Scientist: The target is cytochrome C from a Vulcanimicrobiota bacterium: MLLSLSSLPALILGAPGATRAAASRADAGAVVRGRYLVLIGNCNDCHTPGWRDSDGTLPQSQWLTGNRIGFRGAWGTSYPANLRLEFQMLGEDQWAIAIRTRGGHPPMPWHDLRVLTPADRHAIYAFIKSLGGAGVPAPAALPPWREPATPYIETRPRNPSSAS

The starting nanobody, numbered sequentially along its chain, is: EVQLVESGGGTVQPGGSLRLSCEVSGTIIDFNQLGWDRQAPGKQRELVATIRLFGIIEYADSVKGRFAISRDKDKNTVYLEMNNLKPEDTAVYYCDVAPGFEIFGPGPFSWGQGTQVTVSS

The predicted pose of the binder on its target:
């Protein structure tokens, strides 16, 4: 039901013209800004396989499909999500609540996400949503007692060996 | 904050059935990875069954065809239906919850205190 508060046609309805066009232009502007924020926020570094090896030149159709290389620490093993699939299920309000209420482990920069302005938070959501779904889900997270059978990055600092 | 309470364990004969329940509070199970682990005496914990986002369900090979994991969103509850139980299924069974939306980051796995299942011949 898209009848606006302002009055209108019973069907789909609503006035053509400036209000809908302005909303469409605002959404397009948010998508453009969201793309920029995703780039400088380094979302592709982890969530897009091969991104760094390509020096950031992979086509947008391959962006944010998740990664099979895990990050392991005291919490267990986690995998960079397929954001293309997760954002098909994730509502914008749920996205906003989640980034304000979650603590995370390296390398996900939860503290930076929590300071996003509402406009930039919307922009990121709009851009990722606009990519549509692609790919398959990333591997399931593993509990601390299960070591992965596949490659992973150890996130804990290591002391140099004194025996070397 | 997240709390999990398992119930439904007990003693059964081989071939018997049990239904385990796990009531979850402090989060909404709709958007989480949900699972059941078990630990038999003298053995390491092993994953038994998992529900992920997008309806993906995975089972350990040893329980495929005999166990079924499910959830009830209205009761915020996870279930494990166990059929054709065997002595090697004897273990403490734990419910676990982890973030299903990985963009939220890997929270620690949360799990309850467990419920004992004993299959005695």
């Amino acid at each position: 039901m898209l009848l606006s508060l302002s009055s209108l046609p019973a069907l789909i309805l609503g006035a053509p013209g400036a209000t809908r066009a302005a909303a469409s232009r605002a959404d397009a502007g948010a998508v453009v800004r969201g793309r920029y924020l995703v780039l400088i926020g380094n979302c592709n570094d982890c969530h897009t396989p091969g991104w760094r090896d390509s020096d950031g030149t992979l086509p947008q159709s391959q962006w944010l499909t998740g990664n099979r290389i895990g990050f392991r620490g005291a919490w267990g093993t986690s995998y960079p999500a397929n954001l293309r699939l997760e954002f098909q299920m994730l509502g914008e309000d749920q996205w906003a609540i989640a980034i304000r209420t979650r603590g995370g482990h390296p390398p996900m920069p939860w503290h930076d996400l929590r300071v996003l302005t509402p406009a930039d938070r919307h922009a990121i959501y709009a851009f990722i949503k606009s990519l549509g779904g692609a790919g398959v889900p990333a591997p399931a997270a593993l509990p601390p007692w299960r070591e992965p059978a596949t490659p992973y990055i150890e996130t804990r600092p290591r002391n140099p060996s004194s025996a070397s | 904050e997240v709390q999990l309470v398992e119930s439904g364990g007990g003693t059964v004969q081989p071939g018997g059935s049990l239904r385990l329940s796990c009531e979850v509070s402090g989060t909404i199970i709709d958007f989480n990875q949900l699972g059941w682990d078990r630990q038999a005496p003298g053995k390491q914990r092993e994953l038994v069954a998992t529900i992920r986002l997008f309806g993906i369900i995975e089972y350990a090979d040893s329980v495929k065809g005999r166990f079924a994991i499910s959830r009830d969103k209205d009761k915020n509850t996870v279930y494990l239906e166990m059929n054709n139980l065997k002595p090697e299924d004897t273990a403490v069974y734990y419910c676990d919850v982890a973030p299903g939306f990985e963009i939220f980051g890997p929270g620690p796995f949360s799990w309850g205190q467990g419920t004992q299942v004993t299959v005695s011949s």

Colleague: All structures and binding effects here are computed, not measured.

Scientist: What does Gly100→Asn do in the binder's CDR3?

Colleague: Predicted binding is about the same, so the starting design remains the parent sequence. Both residues only graze target Glu86. Elsewhere, binder Pro106 gains a backbone hydrogen bond to target His105 while binder Ile103 loses one to target Glu86, changes that may cancel.

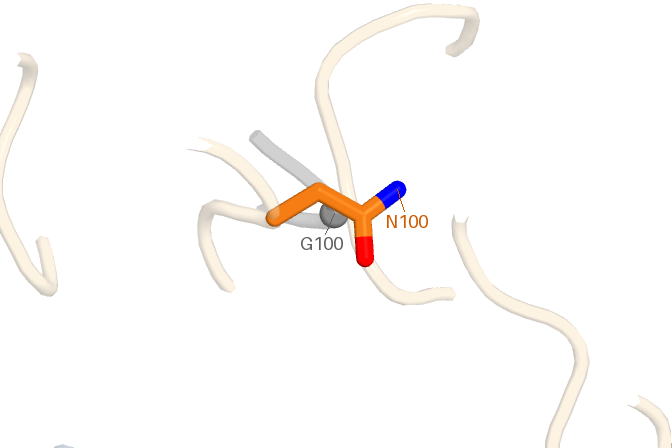
Gly100→Asn, with the old residue gray and the new one orange; target residues, blue in close-ups, are too distant to appear here. The close-ups each come from a single predicted structure, whose polar contacts are dashed; the text goes by what most predictions agree on, which may be fewer bonds.

Scientist: And Ile103→Val, in the same loop?

Colleague: Expected affinity hardly moves, and isoleucine stays. Valine no longer reaches target Trp95 but keeps the packing on Leu83 and Phe87 and the backbone hydrogen bond to Glu86. A smaller hydrophobic side chain apparently suffices.

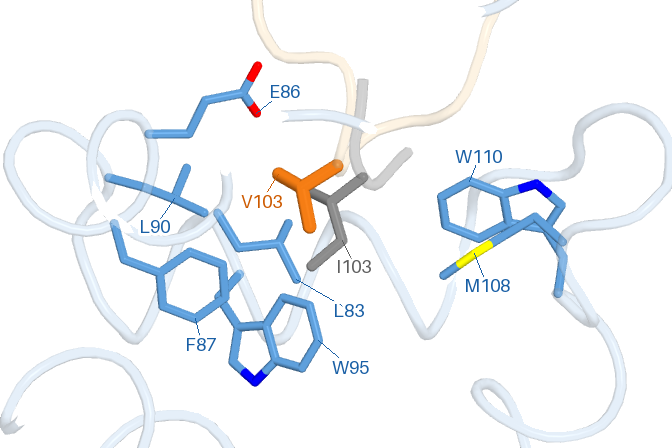
Ile103→Val among target Leu83, Glu86, Phe87 and Trp95.

Scientist: How about Gln33→Trp in CDR1?

Colleague: It underperforms in silico and is dropped. Glutamine hydrogen-bonds to the backbone of target Ala141. The mutant cannot be placed reliably, so I can only infer that a bulky ring is a poor substitute for that flexible amide.

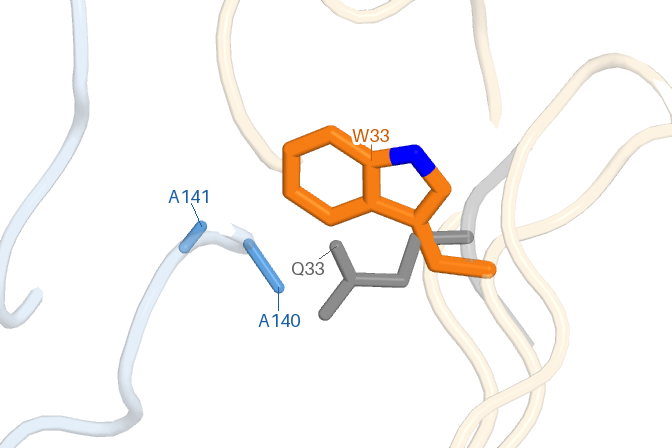
Gln33→Trp beside target Ala140 and Ala141.

Scientist: What happens with Glu102→Met in CDR3?

Colleague: The prediction is essentially level, leaving the parent sequence unchanged. Methionine gives up packing on target Tyr79 and Pro80 and a hydrogen bond to the Ala81 backbone. It still lies against target Ala81, adds Ala141 and keeps a backbone bond to Glu86. The negative charge seems dispensable.

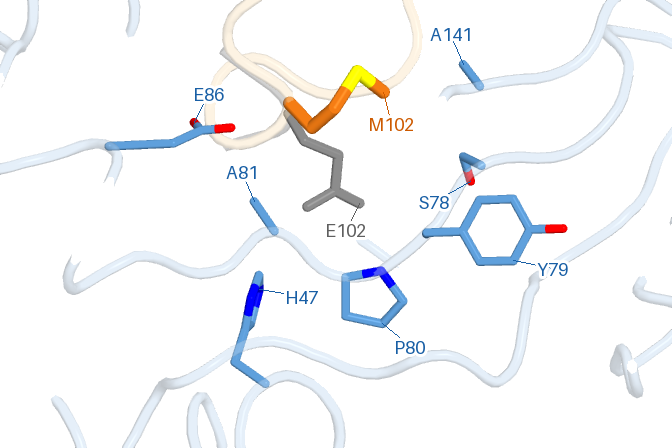
Glu102→Met near target Tyr79, Pro80, Ala81, Glu86 and Ala141.

Scientist: What about Gln33→Pro?

Colleague: This replacement is expected to reduce affinity, so glutamine stays. No dependable binding arrangement emerges. Proline cannot donate a hydrogen bond and constrains the backbone. Like tryptophan, it probably fails to reproduce glutamine's link to target Ala141.

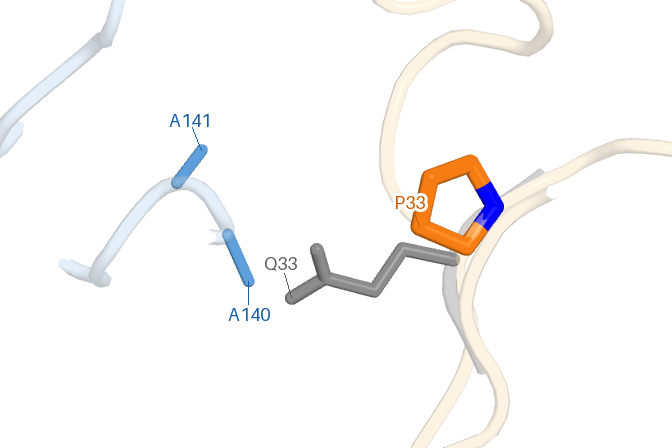
Gln33→Pro next to target Ala140 and Ala141.

Scientist: How does Phe101→His in CDR3 fare?

Colleague: Predicted binding is stronger, and this mutant becomes the parent sequence. Phenylalanine rests on target Glu86, Met89 and Leu90. Histidine keeps Leu90, reaches Ala98 and makes a backbone hydrogen bond to target Arg102. A smaller, polar ring may suit this mix of charged and hydrophobic neighbours.

The wider interface adjusts too: binder Leu47 gains packing on target Trp145, while CDR2's Leu53 and Phe54 lose target Met89 and Pro137, respectively.

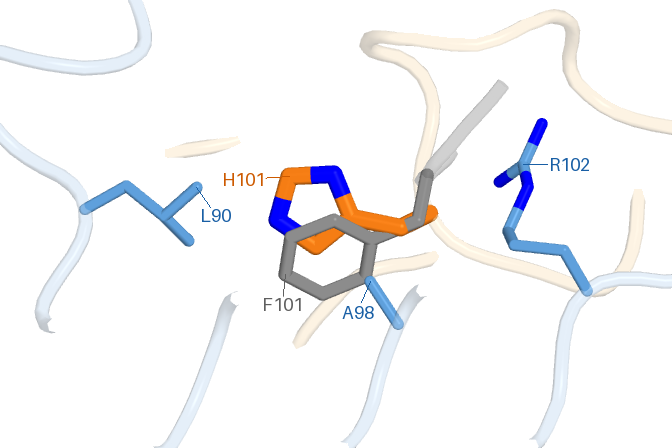
Phe101→His near target Leu90, Ala98 and Arg102, with the old binder laid onto the new pose.

Scientist: What follows from Gly105→Ala in that loop?

Colleague: There is no clear change in silico, so glycine is retained. Its backbone hydrogen bond to target Arg102 gives way to faint contact with target Ser78 and Gly104, and binder His101 leaves target Leu90. The contacts don't explain why these losses cost so little.

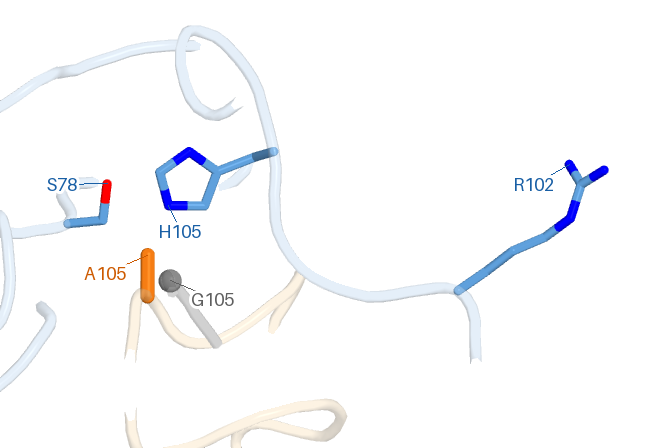
Gly105→Ala with target Ser78, Arg102 and His105.

Scientist: And Phe109→Ile, toward the end of CDR3?

Colleague: That mutant underperforms badly in silico and is discarded. Phenylalanine packs along target Ala141, Leu142 and Pro143, whereas the isoleucine mutant has no trustworthy placement. A flat ring plausibly covers this loop in a way that a short, branched side chain cannot.

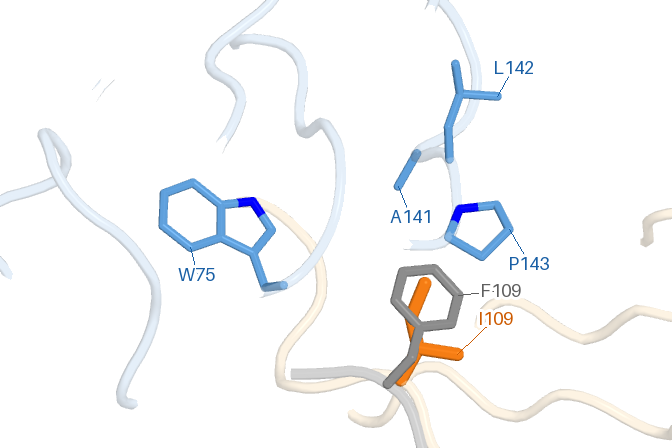
Phe109→Ile by target Trp75, Ala141, Leu142 and Pro143.

Scientist: What does Pro99→Leu do in CDR3?

Colleague: Expected affinity is much the same, and proline stays. It only brushes target Arg102 in the parent sequence, and leucine finds no lasting partner. Binder His101 loses target Leu90, but position 99 itself seems to contribute little.

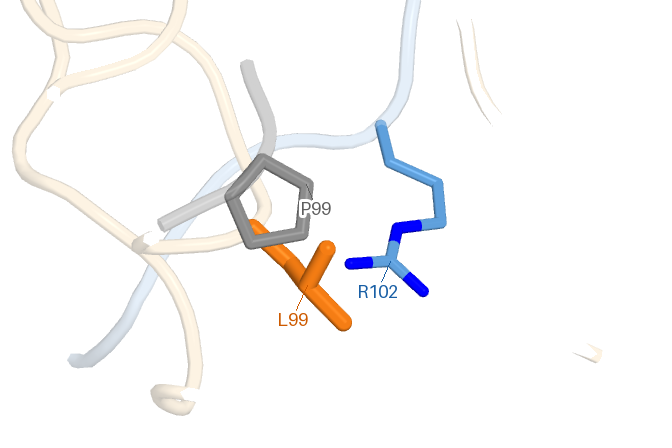
Pro99→Leu near target Arg102.

Scientist: And next door, Gly100→Leu?

Colleague: Predicted binding is far weaker, so glycine remains. It has only marginal contact with target Arg102, and the mutant settles into no reliable pose. Asparagine was tolerated in the starting design and adopts glycine-like backbone angles more readily than leucine, so loop shape may be the issue.

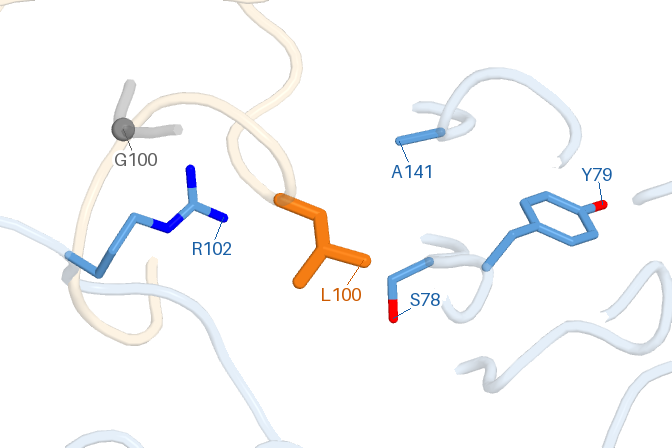
Gly100→Leu laid onto the parent sequence's pose, with target Ser78, Tyr79, Arg102 and Ala141.

Scientist: What is the result of Phe104→Leu in CDR3?

Colleague: It outperforms the parent sequence in silico and takes its place, with His101 carried along. Phenylalanine by now packs on target Trp95, Met108 and Trp110, while leucine sits against the target's Leu90 and Gln94.

Binder Phe31 and Leu53 gain target Met89, and binder Phe54 regains target Pro137. A like-charge approach between binder Glu102 and target Glu86 also disappears. The smaller hydrophobic residue may let all three loops settle more comfortably.

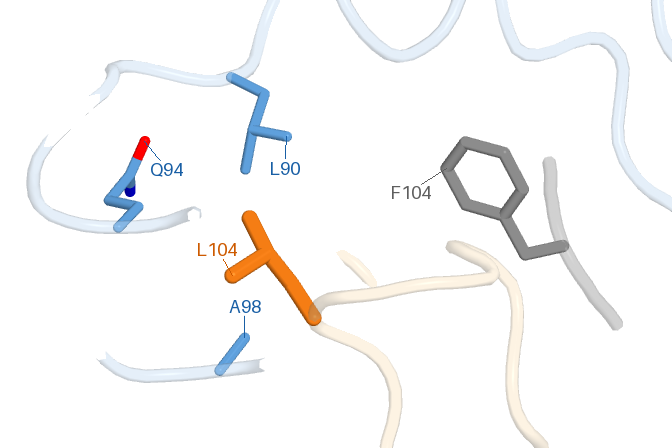
Phe104→Leu near target Leu90, Gln94 and Ala98, with the old binder laid onto the new pose.

Scientist: How about Ala98→Tyr in the binder's CDR3?

Colleague: Affinity is expected to fall, and the replacement is not kept. Alanine has no consistent target partner, whereas tyrosine packs on target Ala141. That added contact doesn't explain the decline, though the bulk might strain the loop.

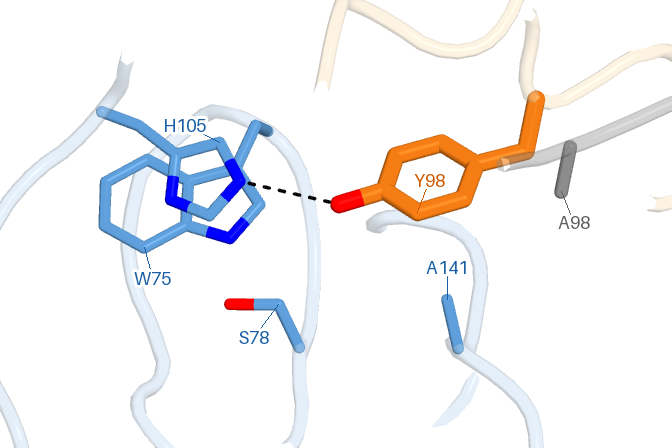
Ala98→Tyr among target Trp75, Ser78, His105 and Ala141.

Scientist: What about Glu102→Asp?

Colleague: The mutant has weaker predicted binding, so glutamate stays. Glutamate packs on target Ala81 and makes backbone hydrogen bonds to target Glu86 and Arg102. Aspartate loses these and brings its negative charge close to Glu86. Since methionine was tolerated, the likely trouble is shorter reach combined with repulsion.

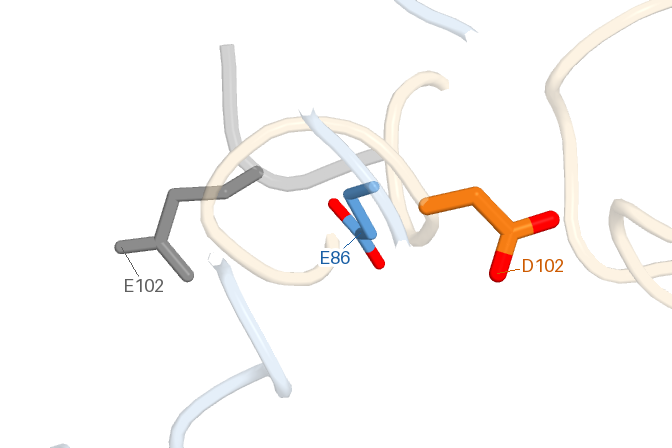
Glu102→Asp beside target Glu86, with the old binder laid onto the new pose.

Scientist: And Pro106→Gly in CDR3?

Colleague: This is expected to enhance affinity, and it joins His101 and Leu104 in the parent sequence. Proline and glycine alike just skim target Arg102, so contacts offer no explanation. Removing proline's ring frees the backbone, which might help neighbouring residues fit.

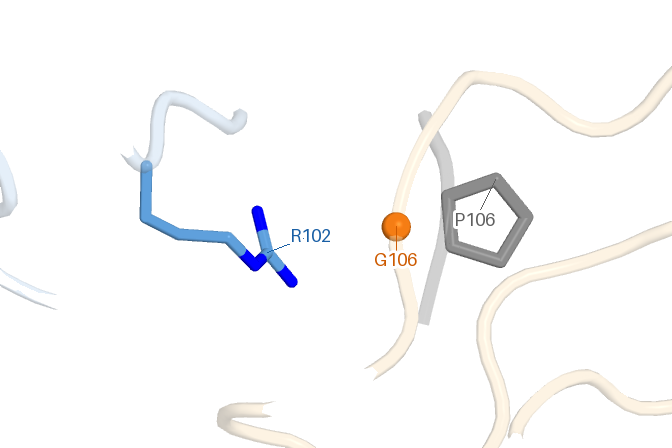
Pro106→Gly near target Arg102.

Scientist: What happens with His101→Tyr?

Colleague: Predicted binding is much weaker, and histidine is retained. In the current parent sequence it hydrogen-bonds to the backbone of target Glu86 and packs on Glu86, Met89 and Leu90. Tyrosine ends up at target Ser78 instead. Binder Phe31 also loses target Met89, and binder Leu47 trades target Pro143 and Trp145 for Arg146. With phenylalanine also trailing histidine, the site appears to prefer a compact polar ring.

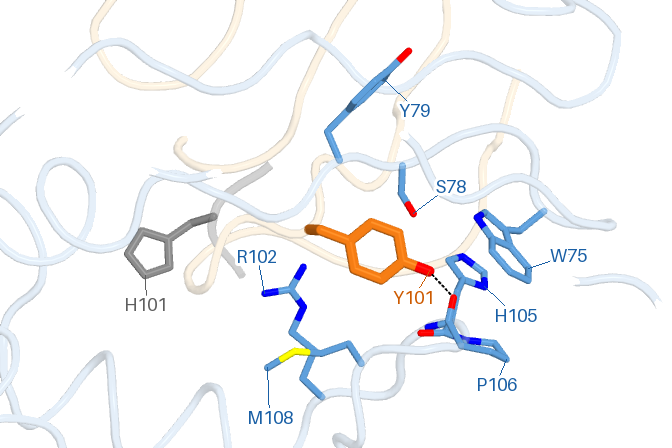
His101→Tyr near target Trp75, Ser78, Tyr79 and Arg102, with the old binder laid onto the new pose.

Scientist: How does Phe109→Trp compare?

Colleague: It underperforms in silico and is set aside. Tryptophan keeps phenylalanine's packing on target Leu142 and Pro143, adds Ala141 and Pro144, and hydrogen-bonds to the Trp75 backbone. But the binder shifts: its His101 loses the bond to target Glu86, and its Phe31 and Phe54 leave target Met89 and Pro137. Local gains seem to come at the expense of the overall fit.

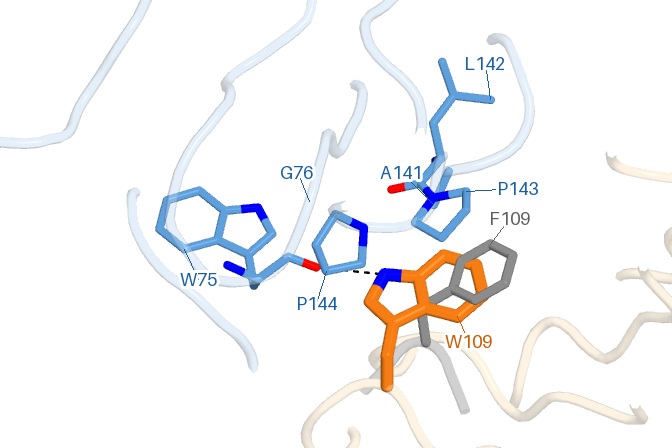
Phe109→Trp with target Trp75 and the stretch from Ala141 to Pro144.

Scientist: What does Phe31→Asp do in CDR1?

Colleague: It is expected to reduce affinity sharply, so phenylalanine stays. The ring packs on target Met89, while aspartate makes no stable contact. Binder Ile103 gains contacts with target Glu86 and Phe87, but these apparently cannot offset putting a small charged group in place of hydrophobic packing.

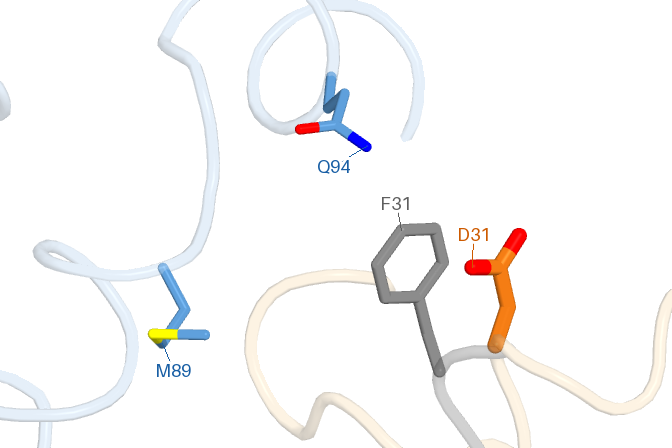
Phe31→Asp by target Met89 and Gln94.

Scientist: And Glu102→Gln?

Colleague: Predicted binding is effectively unchanged, as is the parent sequence. Glutamine preserves the packing on target Ala81 and Leu83 and the backbone hydrogen bonds to target Glu86 and Arg102. Alongside methionine and aspartate, this suggests that length matters more than having a charge.

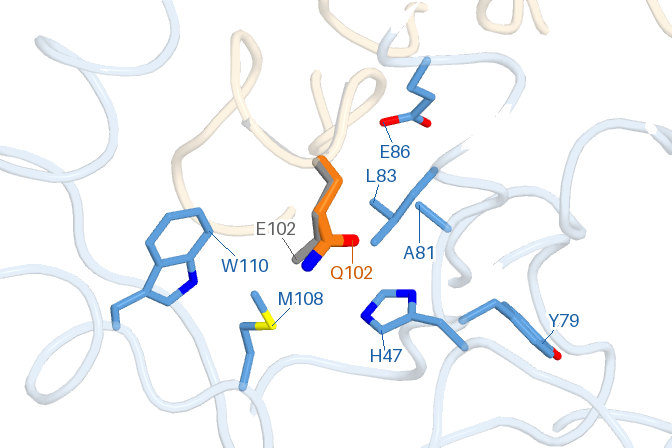
Glu102→Gln among target Tyr79, Ala81, Leu83 and Glu86.

Scientist: Which design comes out best overall?

Colleague: The one carrying Phe101→His, Phe104→Leu and Pro106→Gly. Its predicted binding is far stronger than the starting design's, though the modelled interface is only moderately certain.

Its sequence is: EVQLVESGGGTVQPGGSLRLSCEVSGTIIDFNQLGWDRQAPGKQRELVATIRLFGIIEYADSVKGRFAISRDKDKNTVYLEMNNLKPEDTAVYYCDVAPGHEILGGGPFSWGQGTQVTVSS

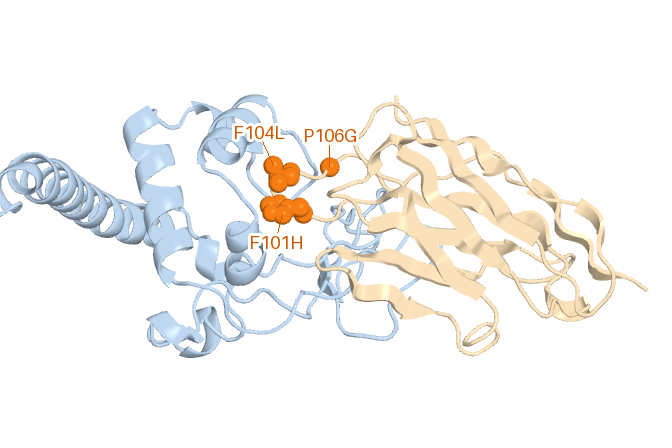
The final complex, with the target pale blue, the binder pale orange and side chains that differ from the start as orange spheres.

Scientist: So what does this target want from a binder?

Colleague: The predictions favor covering two regions. On the target's helical surface around Glu86, Met89 and Leu90, they favor a compact polar ring at binder position 101, with hydrophobic packing from binder Phe31, Ile103 and Leu104. Valine also serves at 103. Position 102 suits a long side chain, whether glutamate, glutamine or methionine, and 106 does better as glycine than proline.

Along the target loop from Pro137 to Trp145, they favor binder Gln33 for its hydrogen bond and Phe109 for a flat ring of intermediate size. CDR2's Arg52, Leu53, Phe54 and Ile56 span the two regions, and framework residues such as Leu47 and Trp111 pack on target Trp145, although no replacement probes those positions.

In the binder, the predictions argue against aspartate at 31 or 102, tryptophan or proline at 33, tyrosine at 98 or 101, leucine at 100, and isoleucine or tryptophan at 109. Every retained replacement makes a CDR3 residue smaller, which suggests that fit matters more here than added bulk.